# Editing a minibinder against an archaeal eL8/eL30/eS12/Gadd45 domain

Target sequence: MERVKKAIEEGRAQFGAKQSIEAMKNRNAEIVVVAKDSPEFKSAQYYQQAGGVEIITLDRSEDIRTFCKKPFKISMLVVLKTKKANKADKDEK

Starting binder sequence: MEEYLKVLGIDPQQFKNLVDWIKETAKKFKSRRAFERFLRRENRQFLNANAPGFSADSEDLSPEGRLKRYAARQIYRYILRLTDPYF

Here is the predicted structure of the unmutated complex.
């Protein structure tokens, strides 16, 4: 979990099941953190069996929320192998 | 506002948790520009985590995707207006 915490601070993590699954499909996912109560939990297990990504499982989305220090629940997040484009890192809408 | 949350499939309690936290955090900012950067980032992260099947970082050009993107923009504007009196 220390590497995940550092990645969040450095902006290499993305929250959300859609983004996490896309990164796994593109082989750009270094680490995925998923809660057992996530609707996408079975999808994460599939990619774990296929290999190529480290998957960390927590019991509840609340545990991920607390770890990330956010006011909203998080059921899945991904640490990317490559940095996101800097242009999109904090201020583009 | 409830309409936009329904469009995105967002649990109203999770949205309330975000709004309460943003309001308290806004008080710590000295600059509106810095706060708006913070708000854009946090709102994007919230939507990615709490709007099923939606990604603020990708573009869905279907009618449904465009509707969700419009709803997401209205949510951002709503939060921005709520914090306006702080600056």
């Amino acid at each position: 979990m220390e590497r995940v915490k550092k990645a969040i601070e450095e902006g290499r993590a993305q929250f959300g099941a859609k983004q996490s699954i896309e990164a796994m499909k593109n082989r750009n996912a270094e680490i995925v953190v998923v809660a057992k109560d996530s609707p996408e939990f079975k999808s994460a297990q599939y990619y774990q069996q296929a290999g190529g990504v480290e998957i960390i499982t927590l019991d509840r989305s609340e545990d991920i929320r607390t770890f990330c220090k956010k006011p909203f629940k998080i059921s899945m997040l991904v640490v990317l192998k490559t940095k996101k484009a800097n242009k999109a890192d904090k201020d583009e809408k | 506002m409830e309409e936009y949350l329904k469009v995105l499939g967002i649990d109203p309690q999770q949205f309330k948790n975000l709004v309460d936290w943003i309001k308290e955090t806004a008080k710590k900012f000295k600059s509106r520009r810095a706060f708006e950067r913070f708000l854009r980032r946090e709102n994007r992260q919230f939507l990615n985590a709490n709007a099923p099947g939606f990604s603020a970082d990708s573009e869905d050009l279907s009618p449904e995707g465009r509707l969700k993107r419009y709803a997401a923009r209205q949510i951002y504007r709503y939060i921005l207006r709520l914090t306006d009196p702080y600056f």

The target is an archaeal protein containing a ribosomal protein eL8/eL30/eS12/Gadd45 domain, and the binder has 87 residues. The site takes in the target's loop from K69 to I74, a strand-to-helix stretch around F15, K18 and Q19, and the C-terminal tail. The binder meets it with helix 2, helix 3 and the loop that follows.

Every structure and outcome here comes from computation, not from measurement. Each candidate is made from the best design so far, called the template, and compared with it.

## The rim of the site and the target's K73

How does R40K affect the modelled bound state? It leaves it essentially unaltered. R40, in binder helix 3, rests against K93 at the tip of the target's tail, whereas the shorter lysine makes no lasting contact. That touch appears dispensable, and the starting design remains the template.

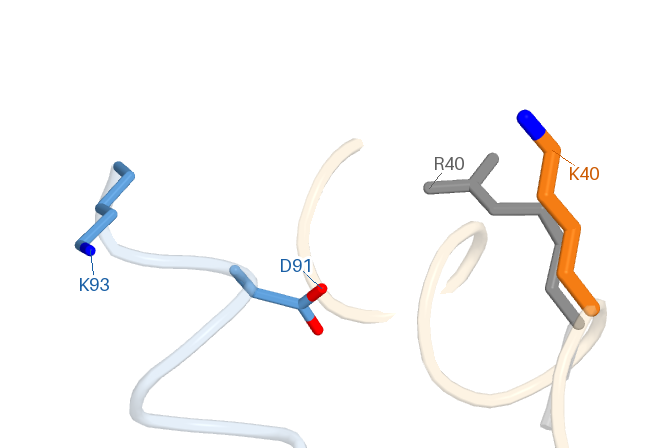
R40K near target D91 and K93, with the old side chain in gray, the new one in orange and target residues in blue. Throughout, dashed lines are the polar contacts of just the one model drawn; only those that persist from model to model count as bonds in the text.

Is the K30S candidate predicted to bind more strongly than the template, or more weakly? Neither; it comes out about equal. Position 30 lies in a binder loop, and neither lysine nor serine holds on to the target, which probably explains why losing the charge matters so little. The edit is not kept.

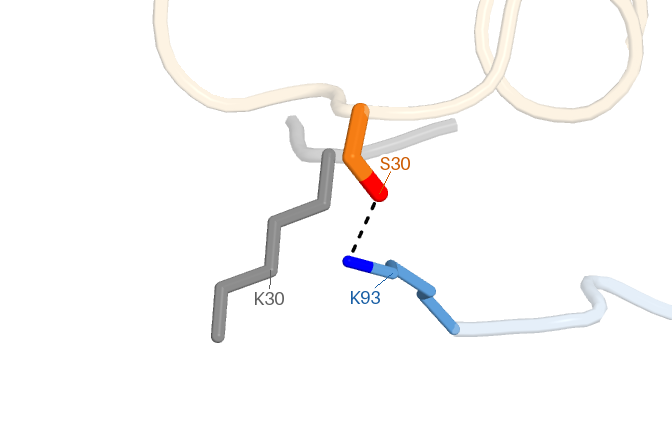
K30S, shown with target K93.

Does Q14L enhance predicted binding? No, it greatly diminishes it. Q14, in binder helix 2, lies against the target's K73 and hydrogen-bonds to its backbone. With leucine, the binder can no longer be placed on the target with confidence. Leucine is similar in size but has no polar group, so the missing backbone bond is a likely cause. Glutamine stays.

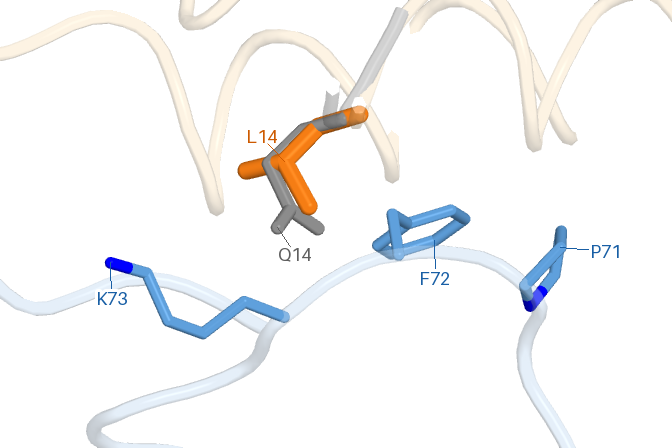
Q14L beside target P71, F72 and K73.

If R44K were made, would predicted binding suffer? No, it would hold steady. R44, in binder helix 3, only grazes the target's A88, and lysine loses even that. The charge is preserved and there is little contact to give up, so the template is unchanged.

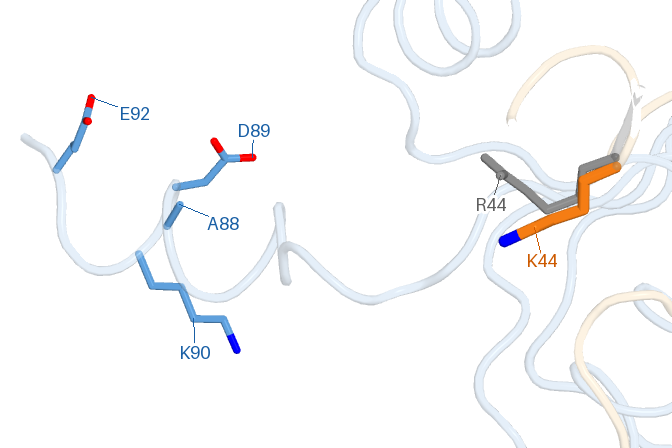
R44K with target A88, D89, K90 and E92.

## Around the target's K70 and F72

What does Q45E do to the computed bound state? Very little. Q45, in binder helix 3, leans on the target's F15 and hydrogen-bonds to its K70. Glutamate has nearly the same shape, keeps the F15 contact and forms a salt bridge with K70. The ion pair brings no evident gain, perhaps because charged groups pay more to shed their water. The template keeps Q45.

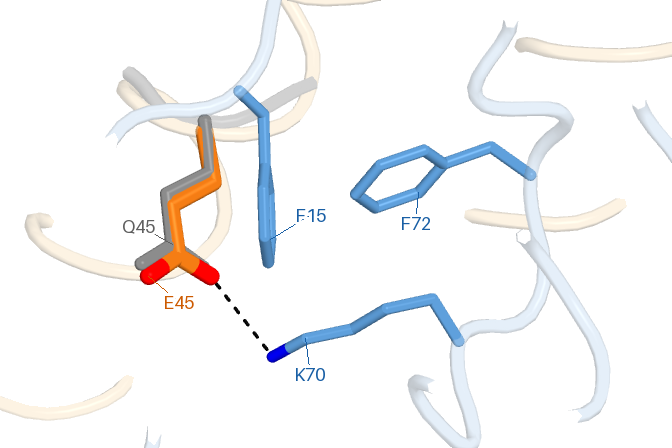
Q45E among target F15, K70 and F72.

Which better describes the A49M candidate, a stronger predicted binder or a weaker one? A much weaker one. A49, in binder helix 3, sets its methyl group against the target's F72, while the methionine version yields no reliable arrangement of the complex. Methionine can suit an aromatic neighbour, but there is probably no room for it where the helix comes this close. Alanine stays.

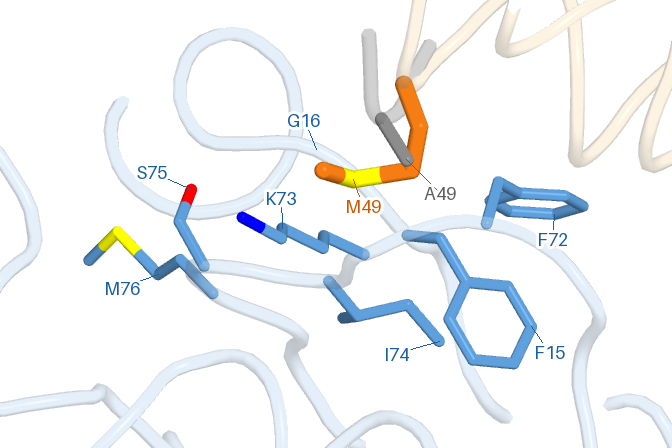
A49M with nearby target residues, including F15, G16, F72 and I74.

Is predicted binding enhanced by E42H/N50T? No, it is essentially unaltered. In binder helix 3, the salt bridge from E42 to the target's K70 gives way to a histidine that touches and hydrogen-bonds to the same lysine. N50 bonds to the target's K73 backbone, whereas threonine lies against F72 instead. Neither original interaction seems indispensable, although a gain at one position could hide a loss at the other. The pair is not adopted.

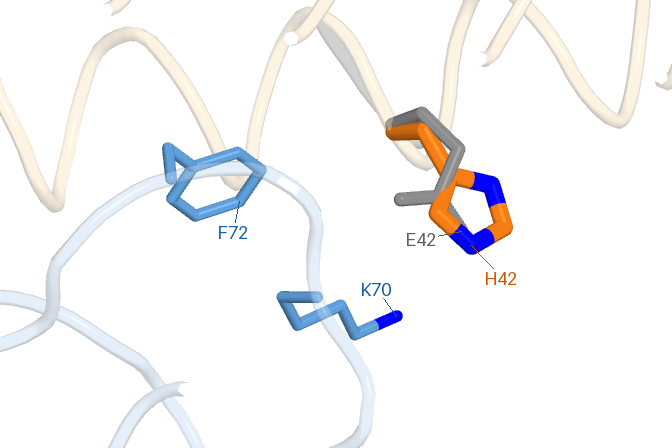
E42H beside target K70 and F72.

Would N50D hurt predicted binding? Yes, severely. The template's N50 hydrogen-bonds to the target's K73 backbone, and with aspartate no dependable binding position emerges. Losing that bond is unlikely to be the whole reason, since the threonine candidate manages without it. More plausibly, a negative charge is costly in this sheltered spot, where it may face a backbone carbonyl. N50 is retained.

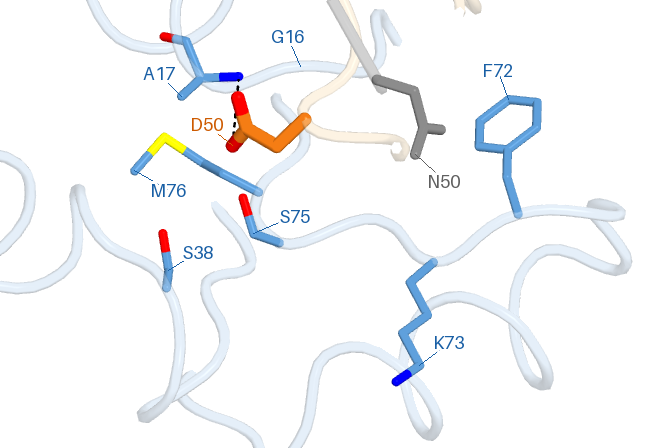
N50D with surrounding target residues, including G16, F72, K73 and S75.

How does the modelled bound state respond to Q14H/L18E? It is strongly destabilised. In binder helix 2, H14 touches the target's F72 and K73 but lacks glutamine's backbone bond. E18 puts a charge against the target's P71 and F72, where leucine offers F72 a nonpolar surface. The binder's N17 gains a bond to the P71 backbone, while its N50 trades the K73 bond for contact with F72.

Lost backbone bonds and a carboxylate on a nonpolar patch could each contribute, and the two edits cannot be separated. Neither is kept.

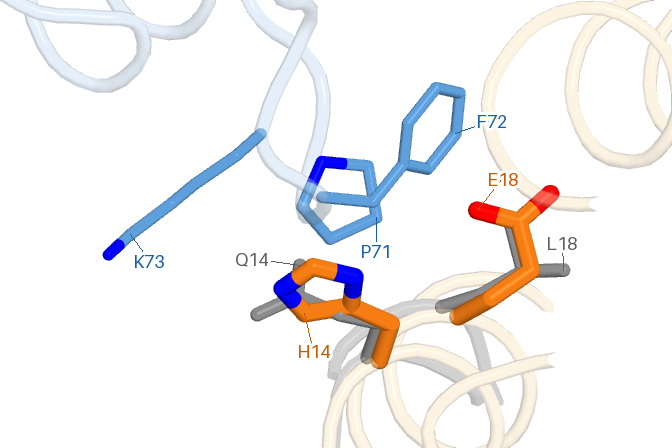
Q14H/L18E against target P71, F72 and K73.

## Helix 3 and the target's Q19, K70 and F15

Is the N48H candidate expected to be a stronger binder than the template, or a weaker one? A stronger one. Position 48, in binder helix 3, rests against the target's Q19 as either asparagine or histidine. In the following binder loop, the F54 backbone gains a hydrogen bond to Q19 as S55 loses its own. The ring may give Q19 a broader surface and settle it against the loop. N48H enters the template.

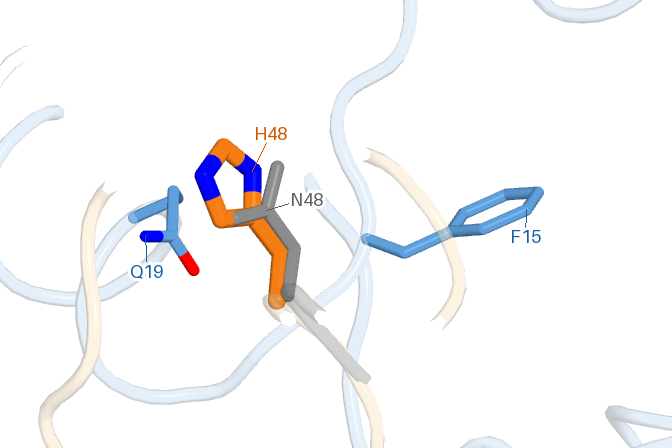
N48H next to target F15 and Q19.

Does A34E/E42N improve predicted binding? Yes, it does. Both positions are in binder helix 3, and position 34 has no sustained contact with the target before or after. At 42, asparagine replaces the salt bridge to the target's K70 with a hydrogen bond. As with histidine earlier, a neutral polar partner seems sufficient for this lysine. The contacts do not explain the gain or show which edit supplies it, and both are carried forward.

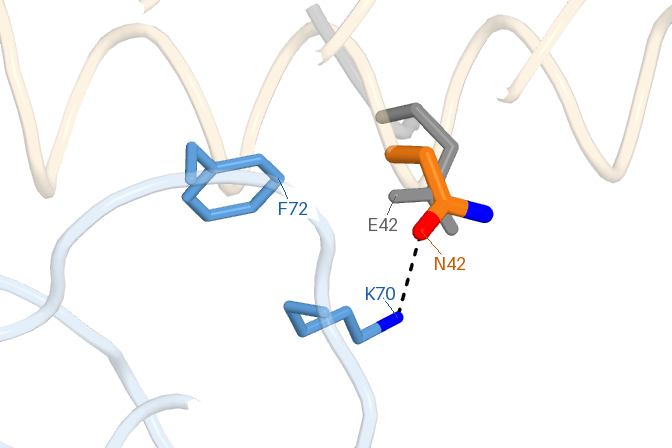
E42N beside target K70 and F72.

If Q45W/H48T were made, would predicted binding suffer? Yes, badly. The template's Q45 touches the target's F15 and bonds to K70, and its H48 lies against Q19. With both helix 3 residues replaced, the complex has no trustworthy modelled arrangement. Tryptophan may be too bulky for its place, and threonine may be too short to cover Q19, but either could be responsible. The template stands.

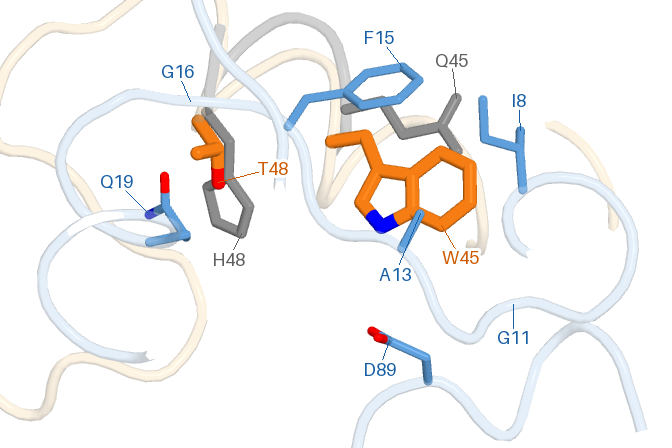
Q45W/H48T laid onto the earlier design's pose, with target residues including F15, G16, Q19 and D89.

## Helices 1 and 2 and their partners in helix 3

What is the impact of V7I on the computed bound state? It is about as stable as before. Position 7 is in binder helix 1, away from the target, and neither valine nor the slightly larger isoleucine reaches across. This conservative edit is not taken up.

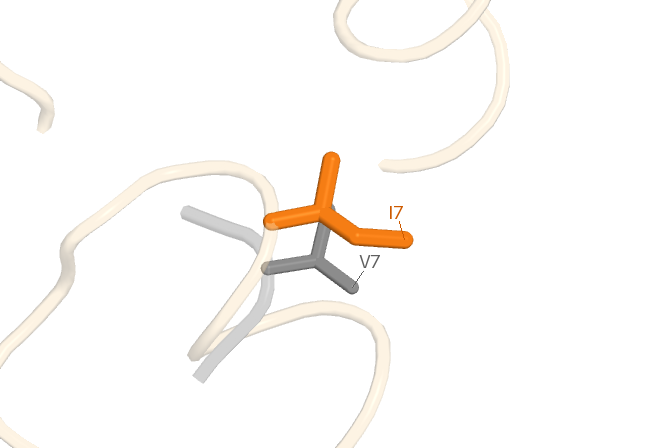
V7I, with no target residue near enough to be drawn.

Does L18N/R41K make a stronger predicted binder or a weaker one? A weaker one. In binder helix 2, N18 still touches the target's F72, but with a polar amide in place of leucine's hydrocarbon, and the neighbouring N17 loses contact with target P71. In helix 3, the template's R41 bonds to the target's I8 backbone and touches E92, while lysine does neither. Poorer cover for F72 and the loss of arginine's reach are both plausible causes. Both edits are dropped.

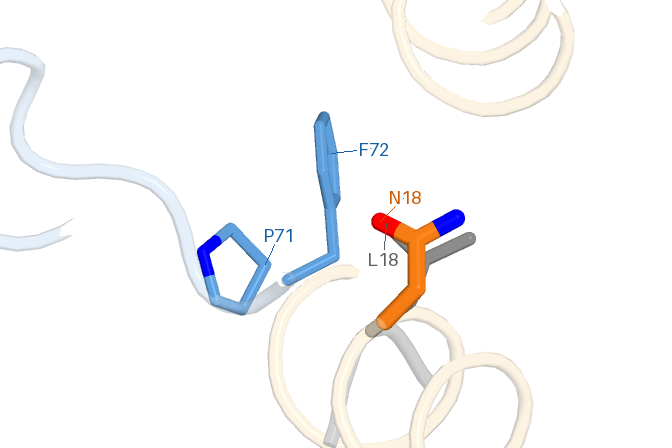
L18N facing target P71 and F72.

Is predicted binding enhanced by Q14R/H48D? No, it is sharply diminished. The binder's R14 still touches the target's K73, but loses the backbone bond and brings two positive charges close together. The binder's D48 touches and hydrogen-bonds to target Q19. In the binder loop, F54 loses its backbone bond to Q19 and G53 gains one to target K18.

Repulsion at position 14 is a reasonable suspect, and every replacement tried there gives up glutamine's bonding ability or its bond. Removing H48 may also cost something, so the blame is undivided. The template is unchanged.

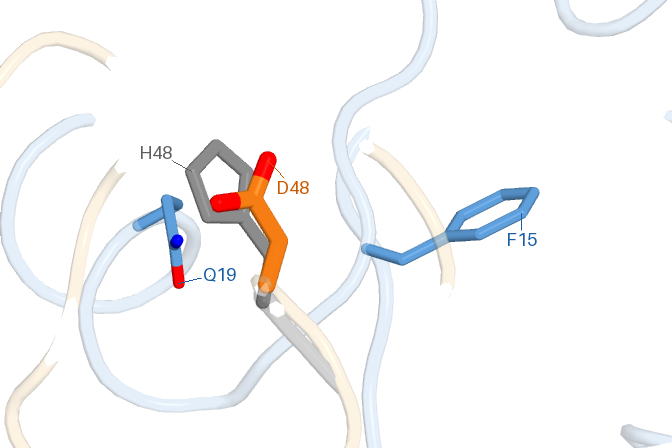
H48D beside target F15 and Q19.

## Helix 3, its following loop and the target's tail

Would predicted binding suffer with R41H/F54L? Yes, heavily. Histidine at binder position 41 keeps none of arginine's hold on the target's I8 backbone and E92. In the binder loop, L54 no longer makes the backbone bond to target Q19. Leucine has the same backbone groups as phenylalanine, so the ring may help position the loop. The share of each edit is unknown, and neither is kept.

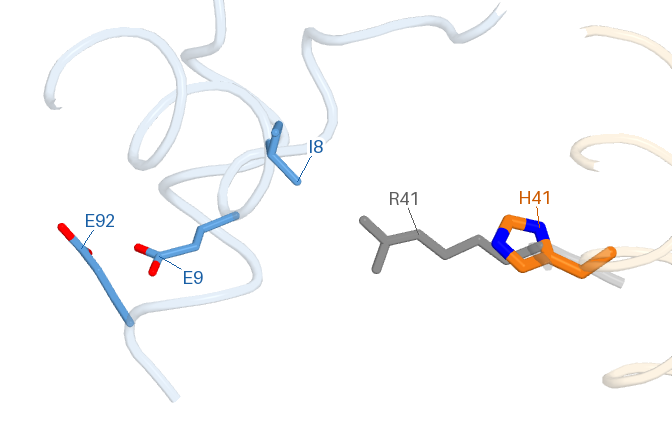
R41H with target I8, E9 and E92.

How does N43L affect the modelled bound state? It stabilises it. Neither asparagine nor leucine at this position in binder helix 3 has a persistent target contact. Nearby, however, the binder's R41 now lies against the target's K90 and D91 and hydrogen-bonds to the K90 backbone. Leucine favors helices more than asparagine does, so it may steady helix 3 and help R41 engage the tail indirectly. N43L joins the template.

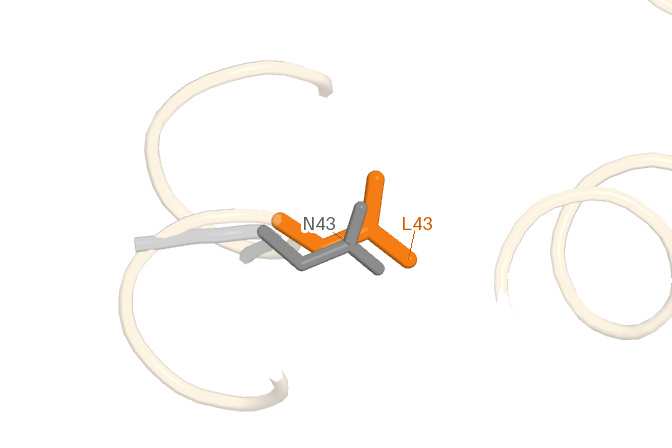
N43L, with no target residue close enough to appear.

Is the Q45V/A49Y candidate predicted to bind more strongly or more weakly? Far more weakly. In this template, binder Q45 touches the target's F15 and hydrogen-bonds to K70, D91 and the D89 backbone, while binder A49 sits against F72. The candidate cannot be placed with any certainty. Valine's side chain forms no hydrogen bonds, and tyrosine probably crowds the spot that methionine also fails to suit. Either could account for the result, and the template stays.

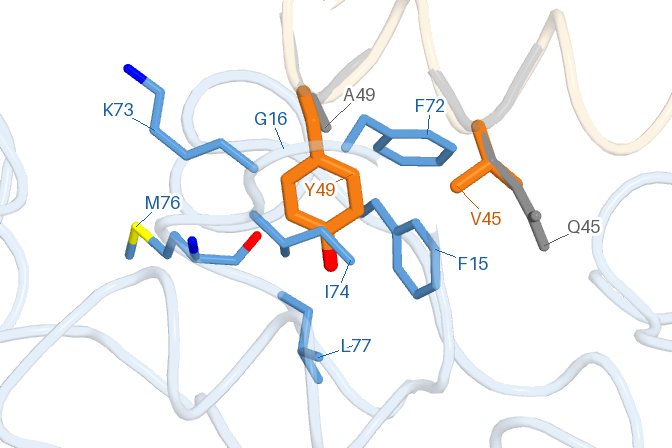
Q45V/A49Y laid onto the earlier design's pose, with target residues including F15, F72, K73 and I74.

## The whole interface

The best design overall carries A34E/E42N/N43L/N48H. It is predicted to bind far better than the starting design, and its interface is modelled with confidence.

Final binder sequence: MEEYLKVLGIDPQQFKNLVDWIKETAKKFKSRREFERFLRRNLRQFLHANAPGFSADSEDLSPEGRLKRYAARQIYRYILRLTDPYF

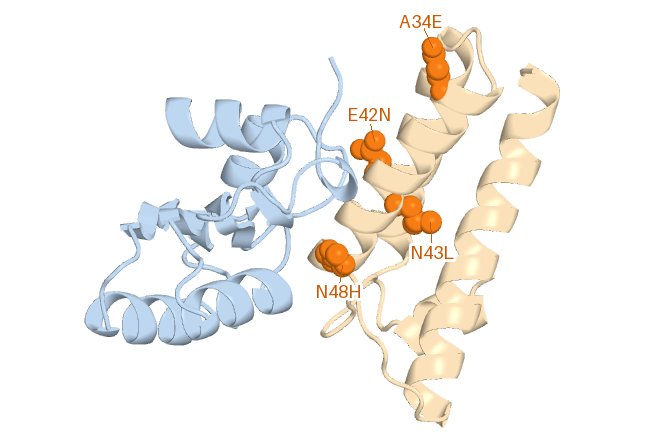
The final complex, with the target in pale blue, the binder in pale orange and the side chains that differ from the start as orange spheres.

What does this target want from a binder? The predictions favor a close, largely nonpolar fit around its P71 and F72, supplied by binder L18, W21, F46 and A49, with N17 alongside. Position 49 does best small, and leucine is preferred at 18, although its polar replacements appear only in paired edits. The target's K73 backbone is served by neutral amides at binder positions 14 and 50. Glutamine is the favored residue at 14, while 50 accepts threonine in one pair.

At the target's K70, the predictions favor polar partners such as binder N42 and Q45, with no evident need for a salt bridge. At the target's Q19, they favor binder H48 and a loop that offers the F54 backbone. The target's acidic tail is met by arginines, with binder R37, R41 and R44 forming salt bridges to E92, D91 and D89 respectively. Of these, R37 is untested and R44 is replaceable by lysine in the starting design. Leucine at binder position 43 appears to help from behind the interface.

The clearest things to avoid in the binder, on these predictions, are a nonpolar residue at 14, bulk at 49 and a negative charge at 50. Paired edits also argue, less directly, against a positive charge at 14, polar residues at 18, tryptophan or valine at 45, and giving up R41, H48 or F54.